# Nanobody design against an actinomycete peptidase S26 protein

The target was a peptidase S26 domain-containing protein from Actinomycetota, possibly a single domain of it.

Target sequence: MASRAVGPRLEWVVRRLVVEGASMAPTYPPGERLTALRPWRRVREGDVVVVRDPRDPERWLLKRCVARRARWIEVRGDNEAASTDSRDFGPLDVADVAYVVPRPRPAPVAGPAALHGG

Starting nanobody (both chains numbered sequentially): QVQLQESGGGLVQAGGSLRLSCKASGIIFRLALTTWYRQAPGKERELVALILEDGSTLTVDSVKGRFTISRDNVQNTVYLEMNNLKPEDTAVYYCNAIDLETNEEYWGQGTQVTVSS

Modelled complex:
């Protein structure tokens, strides 16, 4: 059977993912299943996004957008101790955001019991 | 048990209209991502339209302006309003739901839509 070139829009609009690593814990702990979509609206602060790792394009990262300035976004893992993100590799071009998580869980609120673990 | 039941399919002349319904039990569509897919004979299943829990919608270009997805939260039902139907819209249409809390996926059994020229 010959391979077909299929436009990514139709077959990759909805993506089901399994979280690897601890960078988004406890919000999205390792092993968590989630659903993400091609961007259907402007990416904004608070969104959880899927991007290619700028240091290793074979890898995908799940991170939170914490700032946007024009076409540039800064991303961070919700688990600071376990995250390699914009603090390490700088801001990302919003055009490189592959997927956005609908109905993202809120980032942990700093409080008496808010502890991060790996 | 989650069940999705499609209805509203049938035979229609080109240029006609149909309204598909997907009624759910065991899942609340207001808390889900609900998608209509279709599969024509000999083709792979393809996304047609979706509606997010916040009411945002996405419709693929080939049916944009002709098909509208909507949700009735009281009846727990998602609809696909299909207007100006064309023979190439002939397919089995499937309702799909993903519970965004559990990330579990459910499929209906499908309803046939046939558009004659």
């Amino acid at each position: 059977m010959a391979s077909r070139a299929v436009g990514p829009r139709l077959e990759w609009v909805v993506r089901r993912l399994v979280v690897e690593g601890a960078s988004m814990a406890p919000t999205y702990p390792p092993g968590e299943r989630l659903t993400a979509l091609r961007p259907w609206r402007r990416v904004r602060e608070g969104d959880v996004v899927v991007v290619r790792d700028p240091r290793d394009p074979e890898r995908w990262l799940l991170k939170r957008c914490v700032a946007r300035r024009a076409r540039w976004i800064e991303v961070r893992g919700d688990n600071e101790a376990a995250s390699t993100d914009s603090r390490d590799f700088g801001p990302l071009d919003v055009a490189d955001v592959a997927y956005v998580v609908p109905r993202p869980r809120p980032a942990p609120v700093a409080g008496p019991a808010a502890l991060h673990g790996g | 048990q989650v069940q999705l039941q499609e209805s509203g399919g049938g035979l229609v002349q080109a240029g006609g209209s149909l309204r598909l319904s997907c009624k759910a039990s065991g899942i609340i569509f207001r808390l889900a991502l609900t998608t209509w897919y279709r599969q024509a004979p000999g083709k792979e299943r393809e996304l047609v339209a979706l509606i997010l829990e916040d009411g945002s919608t996405l419709t693929v270009d080939s049916v944009k302006g002709r098909f509208t997805i909507s949700r009735d939260n009281v009846q727990n039902t998602v609809y696909l309003e299909m207007n100006n139907l064309k023979p190439e819209d002939t397919a089995v249409y499937y309702c799909n739901a993903i519970d965004l809390e559990t990330n579990e996926e459910y499929w209906g059994q499908g309803t046939q839509v046939t558009v004659s020229s």

All structures and effects described here were computed, and none rests on a binding measurement.

## Step 1: Ile98Asn and Glu101Asn

Both changes lay in the binder's CDR3, where Ile98 grazed target Val14, Arg16 and Thr35, and Glu101 formed a salt bridge with target Arg103. When the pair was tried, modelled binding dropped. The variant could not be placed reliably on the target. Asparagine cannot form that salt bridge and is more polar than isoleucine, so either change may have contributed.

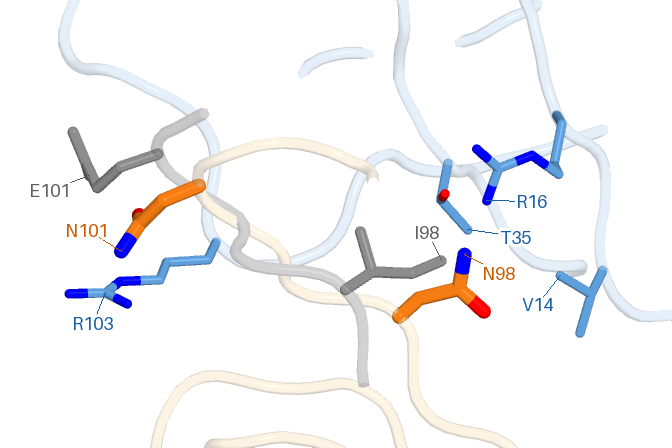
Ile98Asn and Glu101Asn, with old side chains in gray, new ones in orange, and target Val14, Arg16, Thr35 and Arg103 in blue. The close-ups each come from a single predicted structure, whose polar contacts are dashed; the text goes by what most predictions agree on, which may be fewer bonds.

## Step 2: Ile98Trp and Asn103Met

Binder Ile98 was changed along with Asn103, a CDR3 residue that hydrogen-bonded to target Thr35 and, through its backbone, Arg16, while resting against Arg33 and Leu34. According to the structural model, these changes greatly decreased binding. No dependable arrangement emerged. Methionine lacks the hydrogen-bonding amide, and tryptophan may have been too bulky.

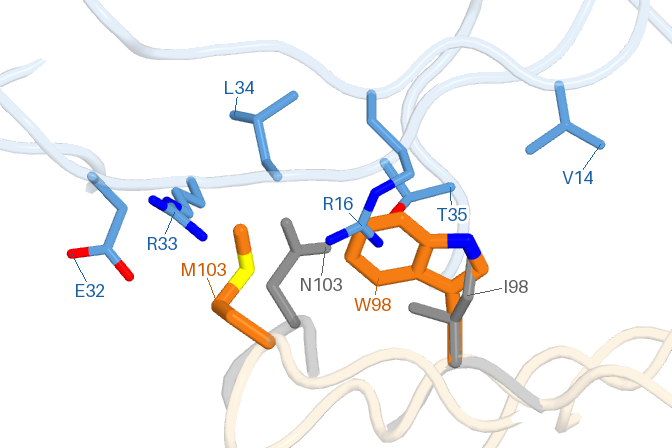
Asn103Met and Ile98Trp laid onto the earlier design's pose, near target Val14, Arg16 and Arg33 to Thr35.

## Step 3: Leu52Asp and Leu58Lys

In CDR2, binder Leu52 lay against target Leu37, Trp40 and Pro102, and binder Leu58 against target Val13. Compared with the incumbent, still the starting design, the variant lost heavily on predicted affinity. Its position on the target was uncertain. Placing two charges against nonpolar surface probably cost hydration without supplying ionic partners.

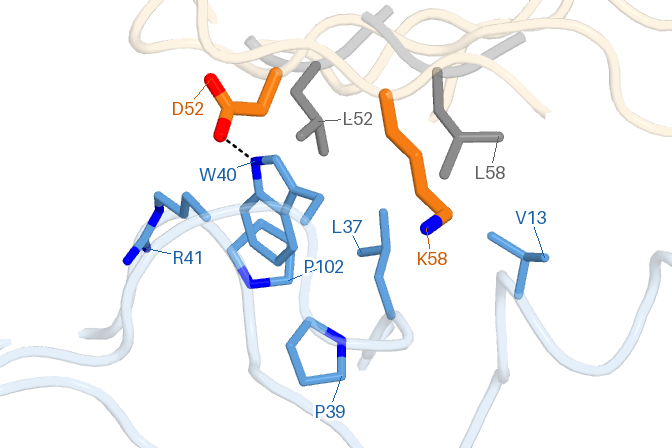
Leu52Asp and Leu58Lys near target Val13, Leu37, Trp40 and Pro102.

## Step 4: Leu52Ala

Binder Leu52, with its three nonpolar contacts, was next shortened on its own. With Leu52Ala, predicted affinity increased, and the variant became the incumbent.

Ala52 retained only the contact with target Trp40. Binder Leu58 moved from target Val13 to Trp40, and binder Asp54 gained salt bridges with target Arg41 and Arg44, although binder Glu105 lost its bridge to target Arg16. The smaller side chain apparently let CDR2 settle around the tryptophan and reach the arginines.

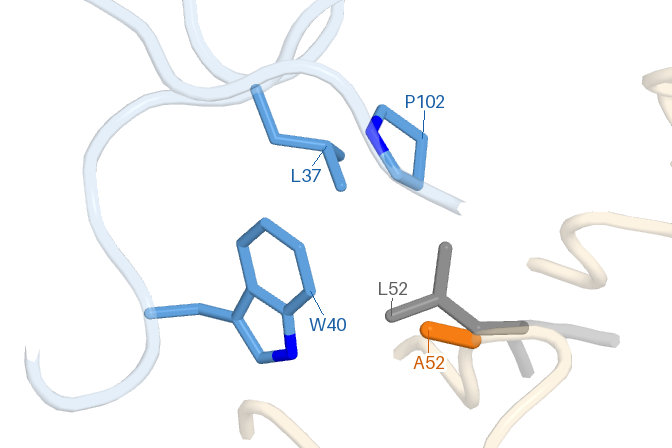
Leu52Ala near target Leu37, Trp40 and Pro102.

## Step 5: Leu33Met and Ser56Ile

Binder Leu33 in CDR1 rested on target Val14 and Leu37, while binder Ser56 in CDR2 hydrogen-bonded to target Trp40. The variant's predicted binding fell far short of the incumbent's, and no trustworthy complex was obtained. Isoleucine may have crowded the tryptophan, or the flexible methionine may have fitted poorly.

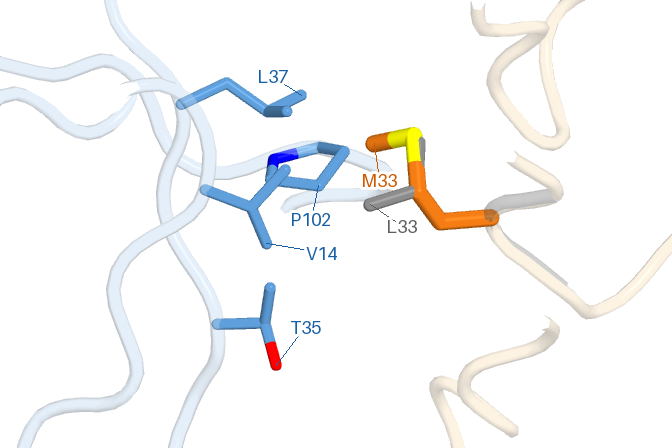
Leu33Met laid onto the earlier design's pose, near target Val14, Thr35, Leu37 and Pro102.

## Step 6: Leu31Phe and Leu33Tyr

Aromatic rings replaced two CDR1 leucines: Leu31, which only brushed target Arg103, and Leu33, on target Val14 and Leu37. When these were tried, modelled binding dropped sharply. The binding geometry was unresolved, but the rings may have needed more room than this surface offered.

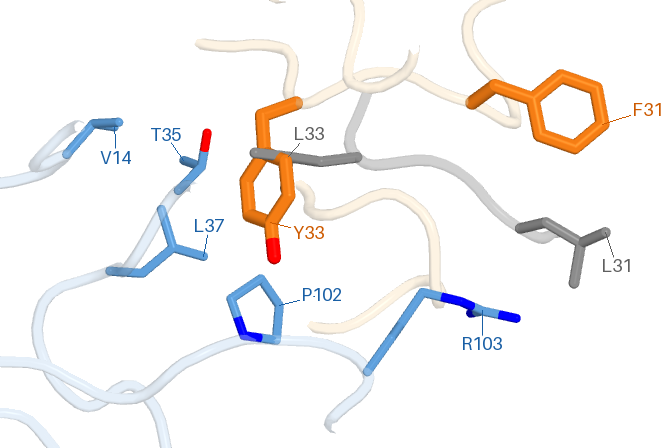
Leu33Tyr and Leu31Phe near target Val14, Leu37, Pro102 and Arg103.

## Step 7: Leu50Arg

Binder Leu50 in CDR2 made a nonpolar contact with target Leu37. According to the model, Leu50Arg greatly decreased binding, and the variant found no convincing placement. This single change probably put a long, charged side chain on a hydrophobic patch, within an already arginine-rich site.

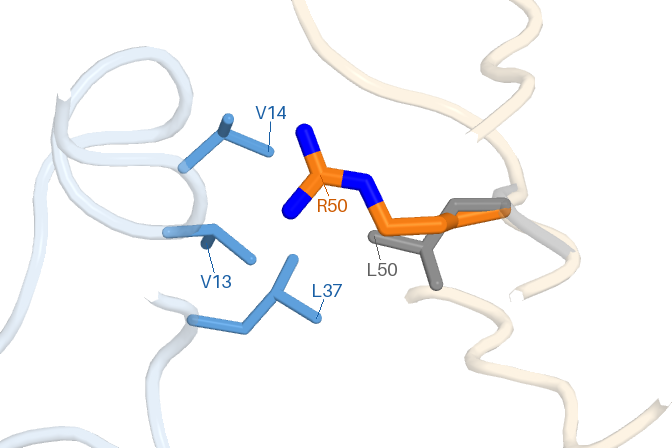
Leu50Arg laid onto the earlier design's pose, near target Val13, Val14 and Leu37.

## Step 8: Asn103Ala and Glu105Tyr

Binder Asn103 still contacted target Arg16 and Arg33 to Thr35, whereas binder Glu105, also in CDR3, now only skimmed Arg16. Against the incumbent, the variant lost by a wide margin on predicted affinity. No reliable complex was available to inspect. Like methionine earlier, alanine removed the amide at binder position 103, although the tyrosine could also have been responsible.

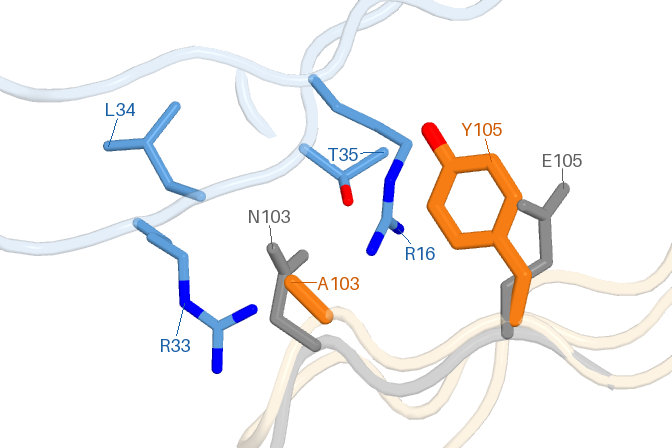
Asn103Ala and Glu105Tyr laid onto the earlier design's pose, near target Arg16 and Arg33 to Thr35.

## Step 9: Glu101Asp and Asn103Gln

Binder Glu101, paired with target Arg103, was shortened by one carbon, and binder Asn103, hydrogen-bonded to target Arg16 and Thr35, was lengthened by one. With these changes, expected affinity increased, and both were carried forward.

Asp101 kept the salt bridge. Gln103 kept the asparagine's contacts and added a hydrogen bond to the backbone of target Thr35. Binder Ile98 now leaned on target Arg16, and binder Thr102 gained a backbone hydrogen bond to target Arg33. Together the changes seemed to seat CDR3 more closely along the target's strands.

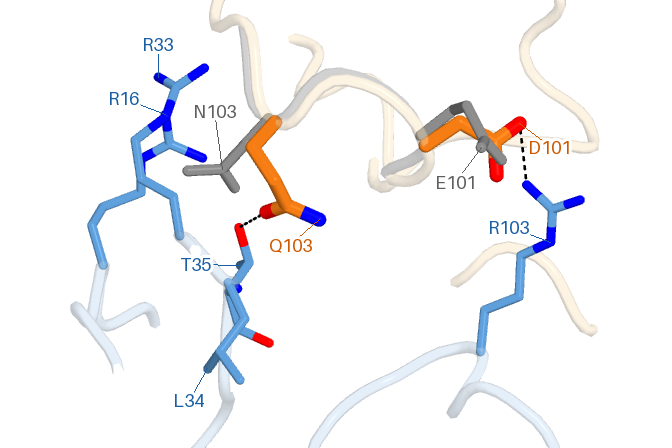
Asn103Gln and Glu101Asp near target Arg16, Arg33 to Thr35 and Arg103.

## Step 10: Glu53Asp and Ser56Gly

In CDR2, binder Glu53 touched target Pro102 and Arg103 and hydrogen-bonded to the latter's backbone, while binder Ser56 bonded to target Trp40. The variant's modelled binding outperformed the incumbent's, and it became the new incumbent.

Both residues gave up their hydrogen bonds: Asp53 simply rested on target Arg103, and Gly56 scarcely reached Trp40. Binder Leu31 also drew back from target Arg103. However, binder Asp54 now lay against target Trp40 and hydrogen-bonded to it, and binder Leu58 gained contact with target Arg38. The smaller residues may jointly have allowed a better loop fit.

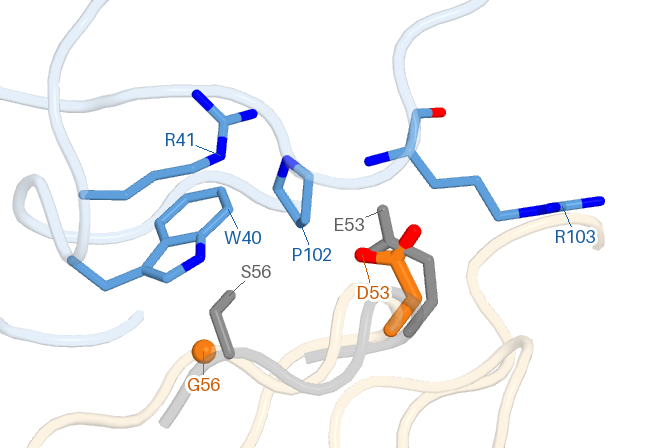
Glu53Asp and Ser56Gly near target Trp40, Arg41, Pro102 and Arg103.

## Step 11: Asp101Arg and Gln103Asn

The charge of binder Asp101, a partner of target Arg103, was reversed, and binder Gln103, bonded to target Thr35, reverted to asparagine. When the pair was tried, modelled binding dropped.

Arg101 made no salt bridge and hardly touched target Arg103. Binder Asn103 gained a hydrogen bond to target Arg16 but lost contact with Arg33 and the Thr35 backbone, and binder Glu104 lost its bridge to target Arg33. Charge repulsion and the shorter amide were both plausible causes.

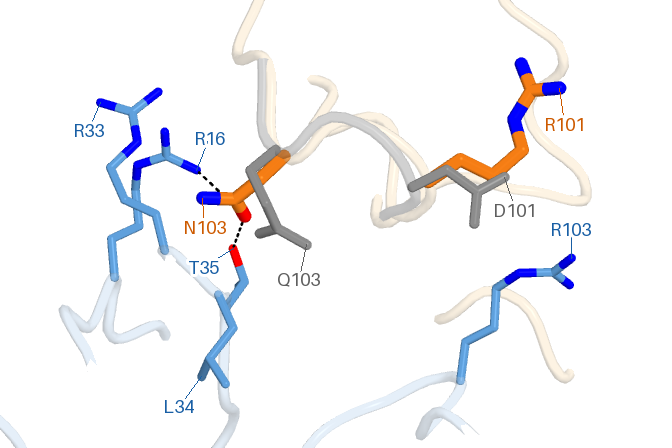
Gln103Asn and Asp101Arg near target Arg16, Arg33 to Thr35 and Arg103.

## Step 12: Leu31Gly

Binder Leu31 had only marginal contact with target Arg103. According to the model, Leu31Gly left binding essentially unaffected, and it was not retained. Gly31 formed a backbone hydrogen bond to that arginine. The leucine side chain therefore appeared dispensable.

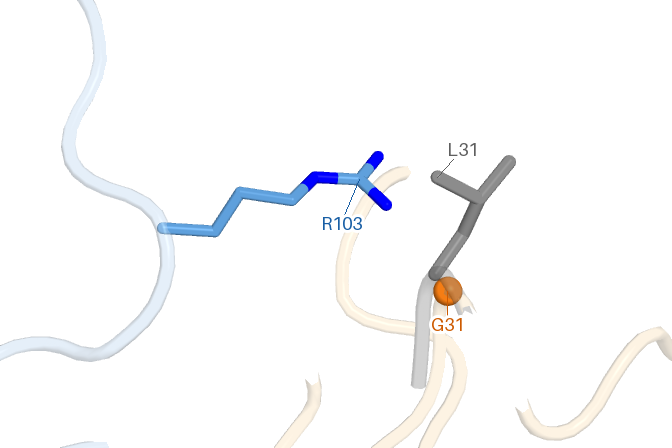
Leu31Gly beside target Arg103.

## Step 13: Leu33Ile

Binder Leu33, on target Val14 and Leu37, was exchanged for its isomer. The variant roughly tied with the incumbent on predicted affinity and was not kept. Ile33 held target Leu37 but traded Val14 for Pro102, while binder Ile98 gained contact with target Thr35. One nonpolar contact apparently compensated for another.

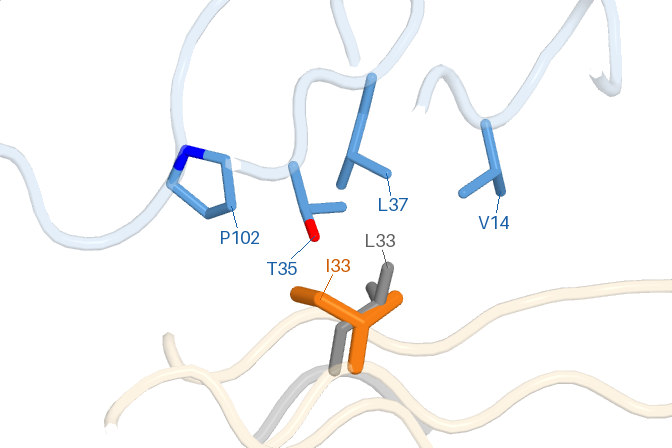
Leu33Ile near target Val14, Thr35, Leu37 and Pro102.

## Step 14: Leu33Ile and Thr102Asp

The same CDR1 change was combined with one at binder Thr102, whose backbone hydrogen-bonded to target Arg33. With both, expected affinity stayed about level, and the incumbent remained. Ile33 behaved as before, and Asp102 preserved the backbone bond without forming a salt bridge. Comparison with step 13 suggested that the added charge contributed little.

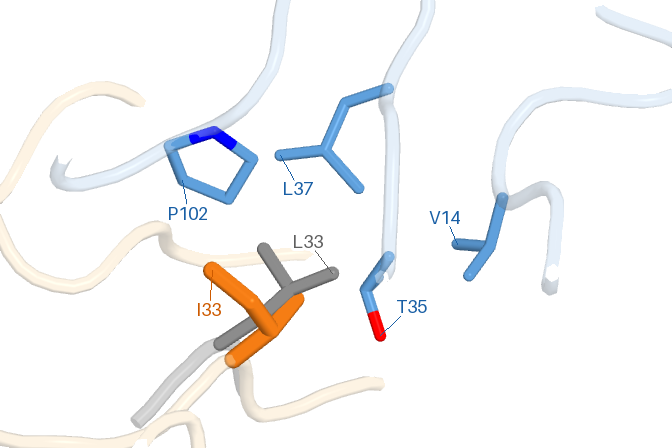
Leu33Ile near target Val14, Thr35, Leu37 and Pro102.

## Step 15: Leu31Val and Leu100Ile

Binder Leu31 lightly touched target Arg103, and binder Leu100 in CDR3 lay across target Pro102 and Arg103. The variant's predicted binding underperformed the incumbent's. Val31 remained peripheral, while Ile100 reached only Pro102. Branching nearer the backbone may have cost the arginine contact, although neither change was tested alone.

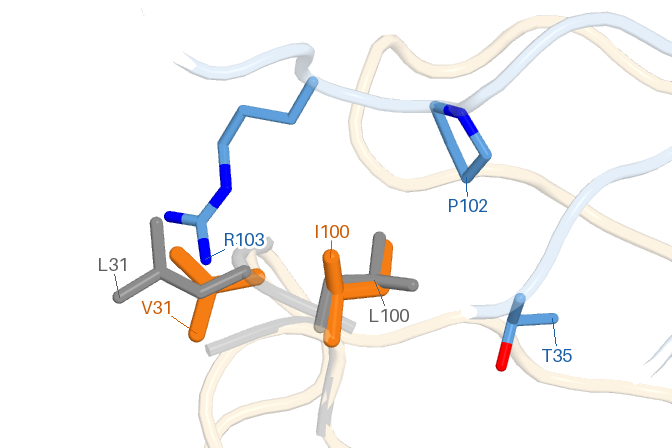
Leu100Ile and Leu31Val near target Thr35, Pro102 and Arg103.

## Step 16: Ala52Asp and Gln103Asn

Binder Ala52 sat against target Trp40, and binder Gln103 made hydrogen bonds to target Thr35 and Arg16. When these replacements were tried, modelled binding dropped steeply.

Asp52 hydrogen-bonded to target Trp40, but binder Asp54 lost its contacts with that residue and its bridge to target Arg41. Binder Asn103 again missed the Thr35 backbone. The new aspartate may have displaced its like-charged neighbour, compounding a looser CDR3 fit.

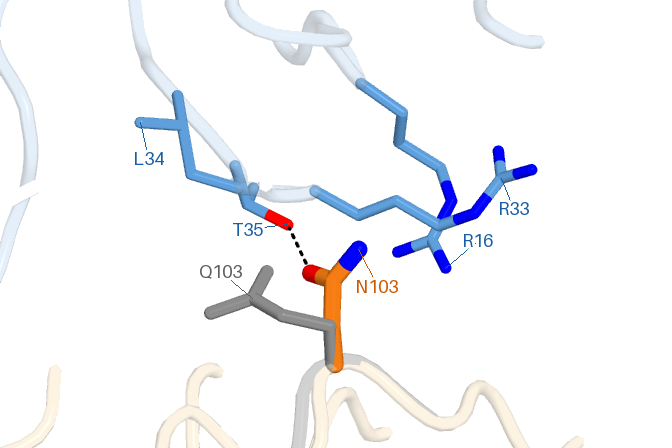
Gln103Asn near target Arg16 and Arg33 to Thr35.

## Step 17: Leu31Glu and Leu100Ala

Binder Leu31, at the fringe of target Arg103, was made acidic, and binder Leu100, covering target Pro102 and Arg103, was truncated. According to the model, these changes greatly decreased binding. The variant could not be positioned with any certainty. Loss of the nonpolar cover was a plausible cause, though the glutamate could not be excluded.

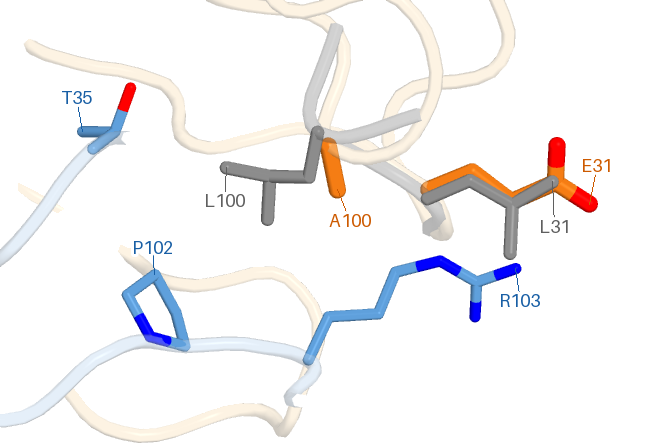
Leu100Ala and Leu31Glu laid onto the earlier design's pose, near target Thr35, Pro102 and Arg103.

## Resulting design

The best design came from step 10 and carried Leu52Ala, Glu53Asp, Ser56Gly, Glu101Asp and Asn103Gln. Its predicted binding was far better than that of the starting nanobody, and its interface was modelled with confidence.

Final sequence: QVQLQESGGGLVQAGGSLRLSCKASGIIFRLALTTWYRQAPGKERELVALIADDGGTLTVDSVKGRFTISRDNVQNTVYLEMNNLKPEDTAVYYCNAIDLDTQEEYWGQGTQVTVSS

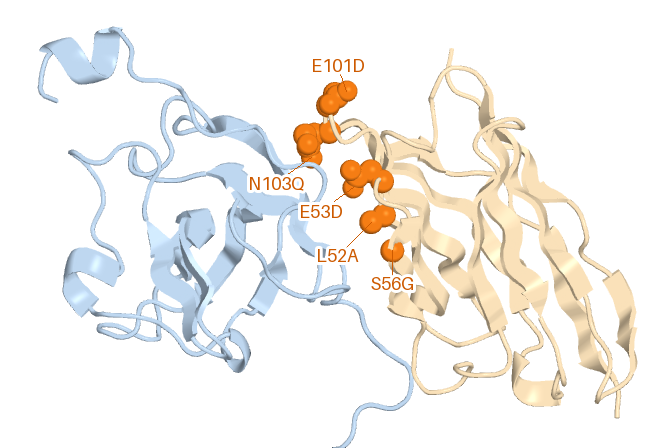
The final complex, with the target in pale blue, the binder in pale orange and side chains differing from the start as orange spheres.

## What the target wants from a binder

The predictions favored aliphatic side chains over the target's nonpolar surface: leucine or isoleucine at binder position 33 and leucine at 50, both on target Leu37, and leucine at 100 on target Pro102 and Arg103. Framework Leu47 and Val60, never varied, covered target Val13 and Leu10.

Near target Trp40, small residues were preferred. Binder Ala52, and then Gly56 together with Asp53, appeared to let Asp54 and Leu58 engage the tryptophan. Along the target's strands, the best design used glutamine at binder position 103 to hydrogen-bond with Thr35, supported by backbone bonds to Arg16 and Arg33.

Acidic residues suited the site where they could pair with an arginine: binder Asp101 with target Arg103, Asp54 with Arg41, Glu104 with Arg33 and Glu44 with Arg9. An extra acid at binder position 102 brought no predicted gain.

The clearest change to avoid was arginine at binder position 50. On the weaker evidence of paired changes, the predictions also disfavored aspartate at 52, aromatic rings at 31, 33 or 98, replacing Leu100, and losing the acid at 101 or the amide at 103.